# Fitting a nanobody to a ribbon-helix-helix protein

This site asks a binder to cover exposed hydrophobic side chains on helices while satisfying the acidic and basic groups around them. The target is a ribbon-helix-helix domain-containing protein from Pseudomonadota, possibly a single domain of it, and the binder is a nanobody.

Target: MRLEPELWDALLEICEREGQDMSALVRRVEAEGHVGGRTSAVRVFVLDYFRIAATEDGHAAVGHGAPPRLRAAIQTRSAA

Starting nanobody: QVQLQESGGGLVQAGGSLRLSCAASGSTDIIGIMGWYRQAPGKLRELVAAISIGGTTYYADSVKGRFTISRDNAKNTVYLQMNSLKAEDTAVYYCNAHGLEDDELEEYWGQGTQVTVSS

Backbone model:
């Protein structure tokens, strides 16, 4: 099974952001590991890297929905 | 298995240009990133430039604006265009590739090609 091109793109972006060479990054991902194997380790690493940086403002800027608790708080404030 | 073969190294005057090529053969469909490292005598090997199958590129700060990496997917070949060469660019340049097959992360290296920049 091949790794998706988007994940290879993401790994190279992470190299640039961190100032880390690709061989070193790959070894780091393997060392952290994942129960699902090396392919899963890469996918989860990339997902977590970008997910940790996500903010509610960032979600709003690209048209993502708000979490239900935040939407409910906004609607309650307007009604009260 | 992947084999990498470099070409294009040599002697060039400072300010000159060279183009390195790296042809991949074998199980090339597993390759996700190809790139170039270099190692000067007495120094650690360093990543110079890389390109992913998606087209994302990386350049070391020391070569930005002077070097350009490109890929010909039909030929499974990457190129490093090196312009405005300086004495500090003198090194052995190694082609490198990363891939994933059967849940194994794979790394491949070429044999190296010497680049010498004379003043």
């Amino acid at each position: 099974m091949r790794l998706e091109p988007e994940l290879w793109d993401a790994l190279l972006e992470i190299c640039e952001r961190e100032g880390q060479d690709m061989s070193a990054l790959v070894r780091r991902v393997e060392a952290e590991g994942h129960v699902g194997g090396r392919t899963s380790a890469v996918r989860v690493f990339v997902l977590d890297y970008f997910r940790i940086a996500a903010t509610e403002d960032g979600h709003a800027a690209v048209g993502h929905g708000a979490p239900p608790r935040l939407r409910a708080a906004i609607q309650t404030r307007s009604a009260a | 298995q992947v084999q990498l073969q470099e070409s294009g190294g040599g002697l060039v005057q400072a300010g000159g240009s060279l183009r390195l090529s790296c042809a991949a053969s074998g199980s090339t469909d597993i390759i996700g990133i190809m790139g170039w490292y270099r190692q000067a005598p007495g120094k650690l090997r360093e990543l110079v430039a890389a390109i992913s199958i998606g087209g994302t590129t990386y350049y070391a700060d020391s070569v930005k604006g002077r070097f350009t990496i490109s890929r010909d997917n039909a030929k499974n070949t990457v190129y490093l265009q090196m312009n405005s060469l300086k004495a500090e660019d003198t090194a052995v340049y190694y082609c490198n590739a990363h891939g994933l097959e059967d849940d194994e992360l794979e790394e491949y290296w070429g044999q190296g090609t010497q680049v010498t920049v004379s003043s």

Numbering is sequential along each chain, not by an antibody scheme. All structures and binding outcomes here are predicted, not measured.

At the outset, the nanobody's CDR1 touches target R2, W8, L12 and M22, CDR2 lies along the helix from P5 to E16, and CDR3 reaches S23, V26, R38 and their neighbours. Framework Y37 and L47 meet target D21.

## Design 1

The replacements are I to V at position 33 in CDR1 and G to N at position 54 in CDR2. I33 packs against target W8, L12 and M22, while G54 only grazes P5 and D9.

The design ranks better and becomes the running best. V33 keeps all three partners, and N54 packs against target D9 and hydrogen-bonds to it. An amide donor suits that carboxylate, though either replacement could supply the gain.

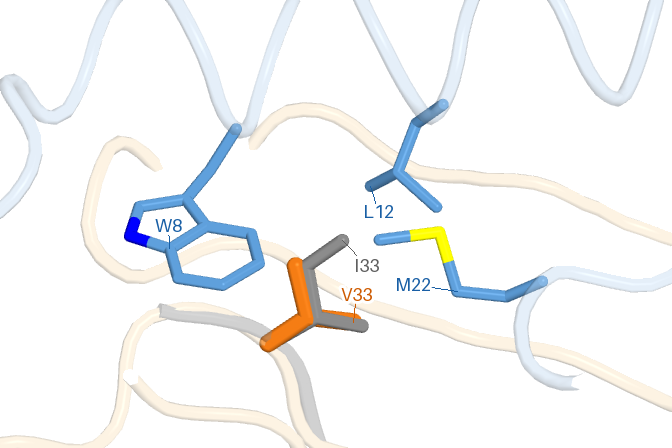
I to V at position 33 beside target W8, L12 and M22, with the old side chain gray, the new one orange and target residues blue. Throughout, dashed lines are the polar contacts of just the one model drawn; some don't hold up in repeat predictions, and the text doesn't count them.

## Design 2

Next come G to S at position 32 and L to P at position 100 in CDR3. G32 brushes target W8, and L100 rests on L3 and T39.

Predicted affinity is far lower, and no reliable binding arrangement emerges. Both replacements restrict the backbone and might distort their loops.

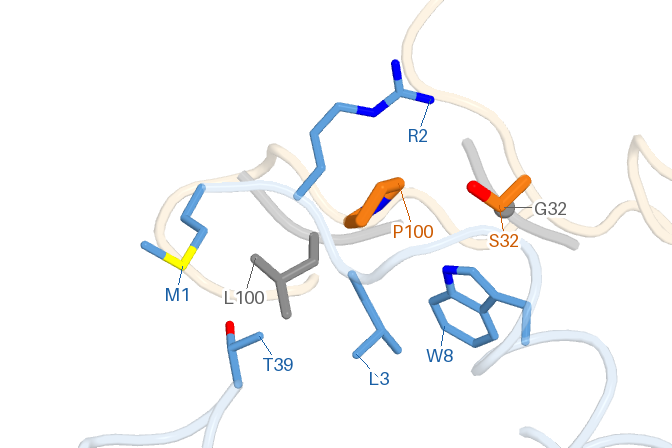
L to P at position 100 and G to S at position 32, with target M1, R2, L3, W8 and T39.

## Design 3

G to S at position 32 now accompanies D to Q at position 102. The old residues have only glancing contact, G32 with target W8 and D102 with M1.

This scores far below the running best, again without a dependable model of the complex. The shared serine is the natural suspect: position 32 may need glycine's small size or backbone freedom.

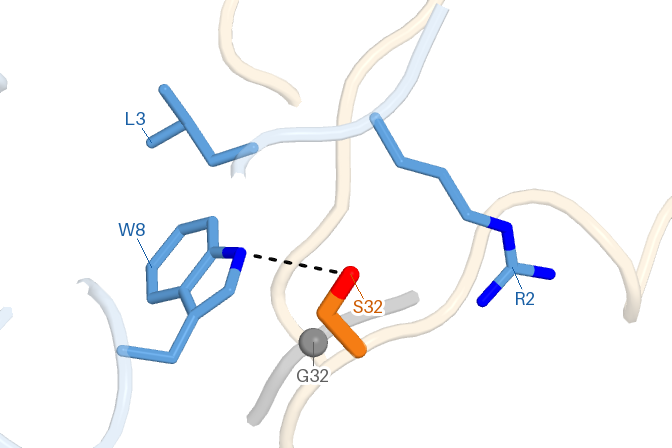
G to S at position 32, near target R2, L3 and W8.

## Design 4

Here we have Y to R at position 58 and L to E at position 100. Y58 lies against target C15 and E16, and L100 against L3 and T39.

The pair ranks far worse. R58 forms a salt bridge with target E16 and E100 hydrogen-bonds to the L3 backbone, but several contacts elsewhere disappear. Putting a carboxylate in leucine's partly hydrophobic surroundings may cost more than the new bonds repay.

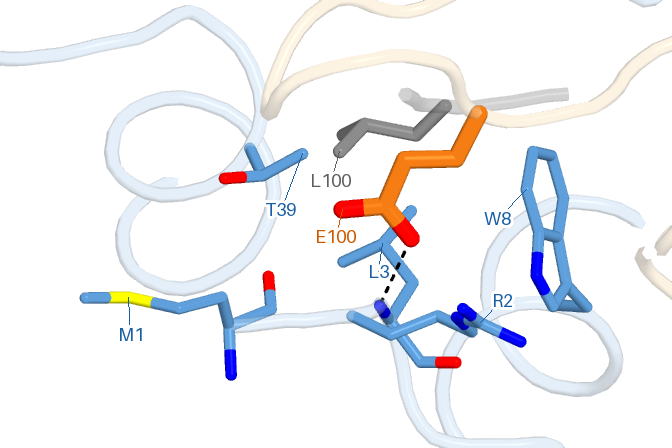
L to E at position 100, among target M1, R2, L3, W8 and T39.

## Design 5

This design combines I to T at position 51 with L to F at position 100. I51 hardly reaches target L12, while L100 contacts L3 and T39.

Predicted affinity is much lower. T51 stays peripheral, and F100 keeps leucine's partners and adds target R38, so the contacts do not explain the drop. Position 51 usually faces a nanobody's core, where threonine might support CDR2 poorly.

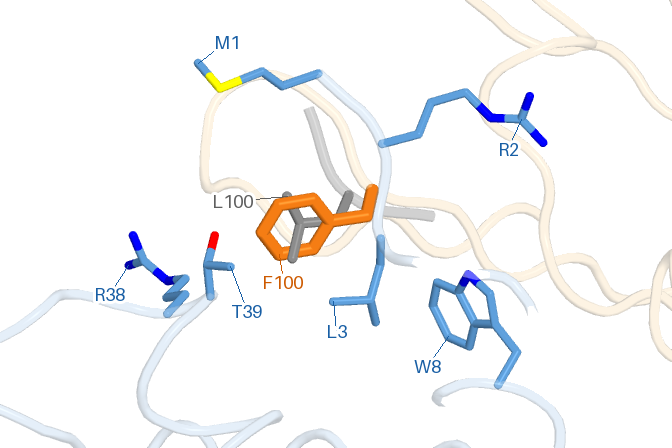
L to F at position 100, with target L3, W8, R38 and T39 among its neighbours.

## Design 6

The replacements are I to S at position 51 and E to R at position 104. I51 skims target L12, and E104 forms a salt bridge with R38 while sitting near the like-charged E30.

The design scores below the running best. S51 still scarcely meets the target, and R104 only grazes R38. The lost ion pair or a second polar residue at 51 could be responsible.

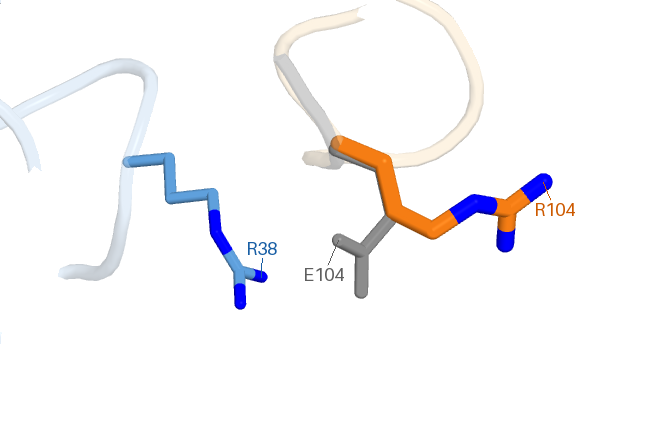
E to R at position 104, beside target R38.

## Design 7

N to D at position 54 comes with D to E at position 103. N54 hydrogen-bonds to target D9, while D103 packs against G37 and R38 and hydrogen-bonds to R38 and T39.

It ranks far worse. D54 loses its hydrogen bond and places a negative charge beside target D9. The longer E103 keeps its hydrogen bonds but loses its packing. Repulsion and poorer fit may both contribute.

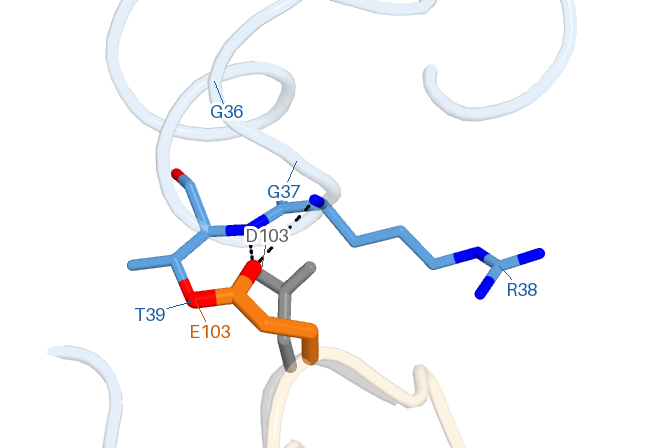
D to E at position 103, alongside target G36, G37, R38 and T39.

## Design 8

Now we take V to A at position 33 and L to F at position 105. V33 touches target W8, L12 and M22, and L105 touches V26, E30, R38 and V42.

Predicted affinity is far lower, and the nanobody cannot be placed with confidence. Alanine may underfill its hydrophobic patch, but this pair cannot separate that from an effect of phenylalanine.

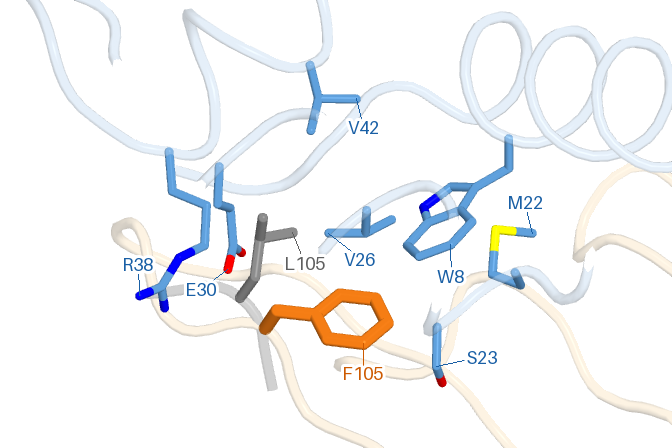
L to F at position 105, with target W8, V26, E30, R38 and V42 nearby.

## Design 9

The pair is D to G at position 29 and N to Y at position 54. D29 makes a salt bridge with target R2, and N54 a hydrogen bond with D9.

This scores far below the running best and yields no trustworthy complex. Removing two polar anchors together is a plausible cause, and tyrosine may also crowd the helix.

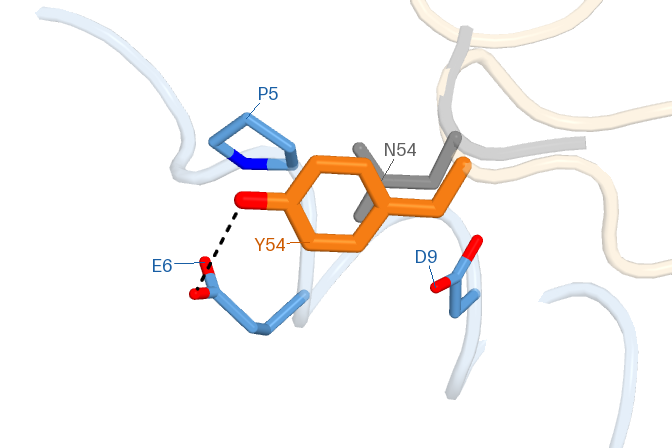
N to Y at position 54, near target P5, E6 and D9.

## Design 10

D to Q at position 29 joins V to I at position 33, the original residue there. D29 pairs with target R2, and V33 sits against W8, L12 and M22.

The design ranks far worse. I33 has the same partners as valine, while Q29 finds no consistent contact and some CDR2 packing is lost. The missing charge opposite target R2 is a likely factor, though isoleucine may contribute.

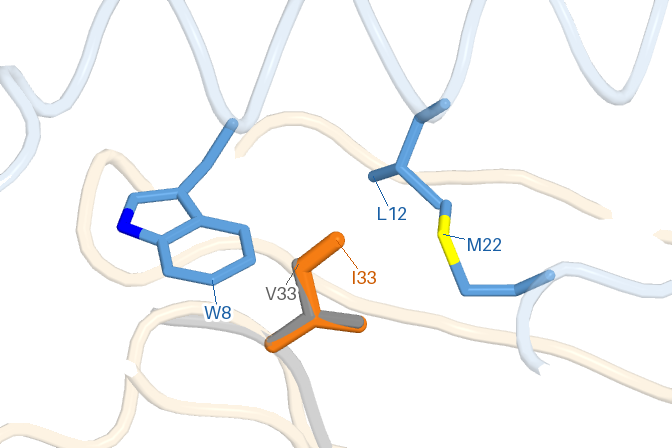
V to I at position 33, against target W8, L12 and M22.

## Design 11

Both replacements fall in CDR3: H to N at position 98 and E to D at position 107. H98 packs against target W8, M22, S23 and V26. E107 hydrogen-bonds to S23 and forms a salt bridge with R27.

Predicted affinity is much lower, with no convincing arrangement of the chains. The smaller side chains may fall short of their partners.

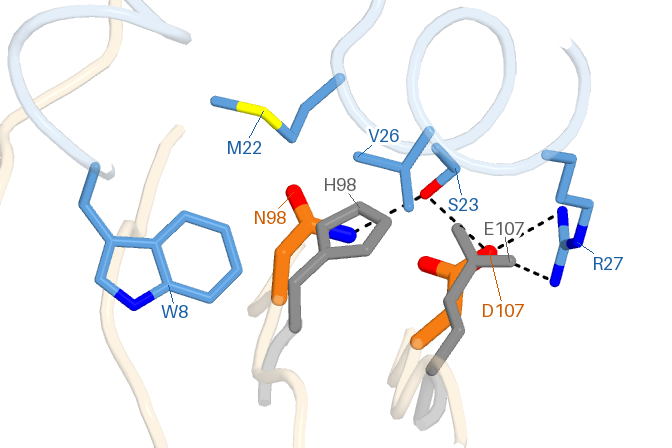
H to N at position 98 and E to D at position 107, with target W8, M22, S23, V26 and R27.

## Design 12

Y to N at position 58 is paired with L to F at position 105. Y58 covers target C15 and E16, while L105 meets V26, E30, R38 and V42.

This scores above the running best, and both replacements carry forward. N58 retains target E16, and F105 keeps leucine's partners and adds V29. The ring plausibly fills this valine-lined surface better, although N58 may share the credit. In hindsight, alanine at 33 looks the likelier problem in design 8.

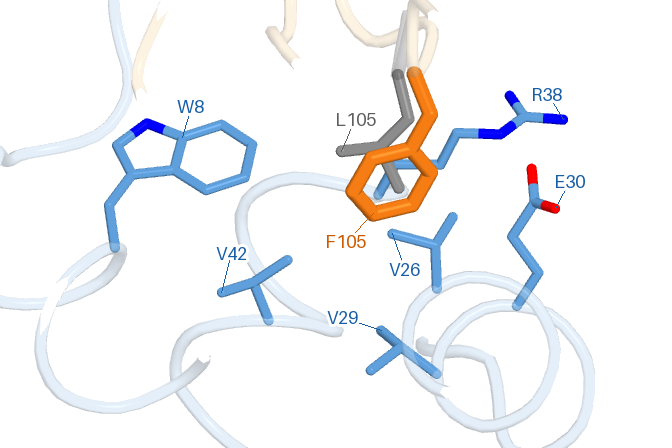
L to F at position 105, among target W8, V26, V29, E30, R38 and V42.

## Design 13

H to N at position 98 and E to D at position 107 return on the new running best. Here H98 contacts target W8, M22 and S23, and E107 hydrogen-bonds to S23.

The design ranks worse. N98 loses target S23, D107 only just reaches it, and F105 gives up E30 and V42. Although L100 gains contacts, the shorter pair seems to hold this helix less well.

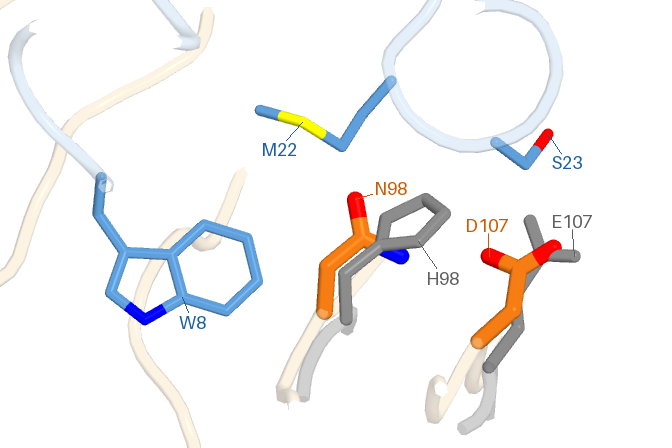
H to N at position 98 and E to D at position 107, beside target W8, M22 and S23.

## Design 14

The replacements are T to V at position 56 and L to F at position 100. T56 hydrogen-bonds to target D9 and packs against D9 and L12. L100 by now only brushes its neighbours, including target W8, R38 and T39.

Predicted affinity is higher, making this the running best. V56 keeps the packing without the hydrogen bond. F100 settles against target L3, W8, R38 and T39, and F105 also reaches W8. The extra hydrophobic contact probably helps, though neither replacement is isolated. This casts more suspicion on T51 in design 5, allowing for the different background.

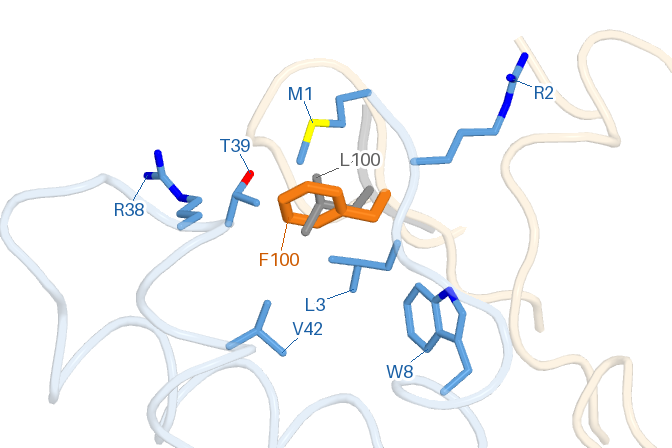
L to F at position 100, amid target L3, W8, R38, T39 and V42.

## Design 15

F to S at position 100 comes with F to A at position 105. Both rings contact target W8 and R38, with F100 also on L3 and T39, and F105 on V26, E30 and V42.

The pair scores far below the running best. S100 touches target L3 and hydrogen-bonds to its backbone, while A105 merely grazes E30 and T39. One hydrogen bond apparently cannot replace so much packing.

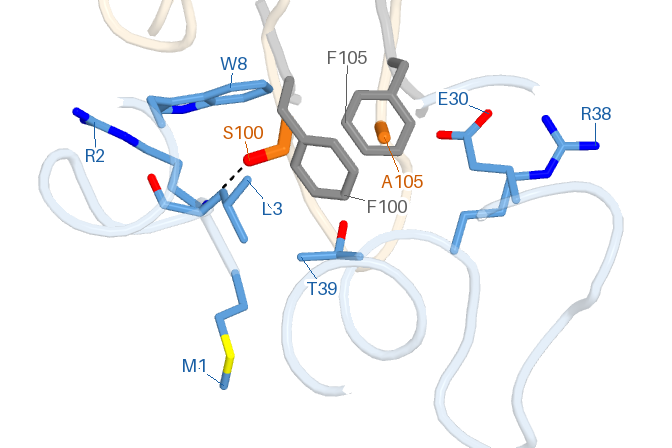
F to S at position 100 and F to A at position 105, with target L3, W8, E30, R38 and T39.

## Design 16

In CDR1 we have D to Y at position 29 and V to F at position 33. D29 holds target R2 through packing, a backbone hydrogen bond and a salt bridge. V33 packs against W8 and L12.

The design ranks far worse. Y29 keeps the packing and backbone bond but loses the salt bridge, and F33 trades target W8 for M22. Lost charge, excess bulk or both may be at work.

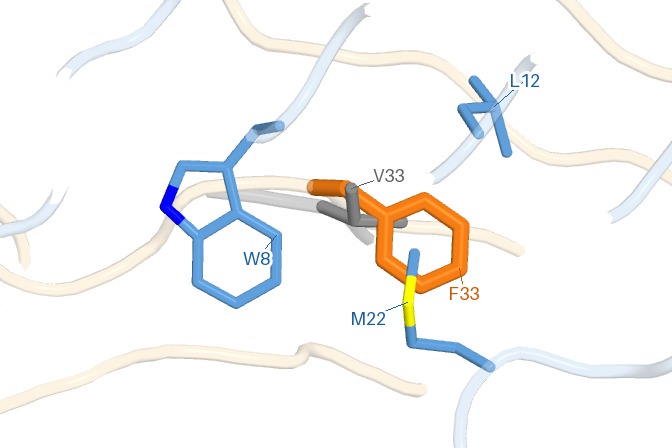
V to F at position 33, next to target W8, L12 and M22.

## What the predictions favor

The overall best is design 14, which ranks far better than the start and has a confidently predicted interface. It carries V33, N54, V56, N58, F100 and F105.

Final nanobody: QVQLQESGGGLVQAGGSLRLSCAASGSTDIIGVMGWYRQAPGKLRELVAAISINGVTNYADSVKGRFTISRDNAKNTVYLQMNSLKAEDTAVYYCNAHGFEDDEFEEYWGQGTQVTVSS

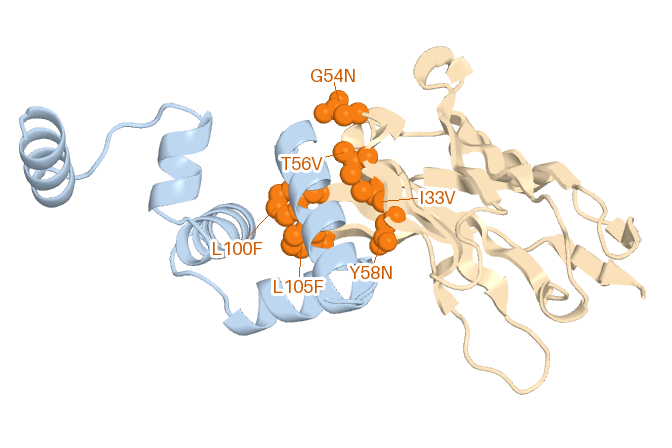
The final complex, with the target pale blue, the nanobody pale orange and side chains that differ from the start as orange spheres.

The predictions favor a hydrophobic centre around target W8. Phenylalanines at binder positions 100 and 105 cover it along with target L3, V26 and V42. A modest branched side chain at 33 meets target W8 and L12, and valine at 56 also covers L12.

Around that centre, they favor binder acids at 29 and 104 opposite target R2 and R38, and D103 against R38 and T39. Target D9 suits neutral donors at binder 52 and 54, and a small amide suffices at 58 beside target E16. Binder H98 and E107 reach target S23, while framework Y37 and L47, never varied, cover D21.

Because replacements come in pairs, the cautions are inferences. The predictions argue against losing binder G32, I51 or the charge at 29, placing an acid opposite target D9, and shortening 98 and 107 together. They also disfavor alanine or phenylalanine at 33, proline or glutamate at 100, and stripping both CDR3 rings.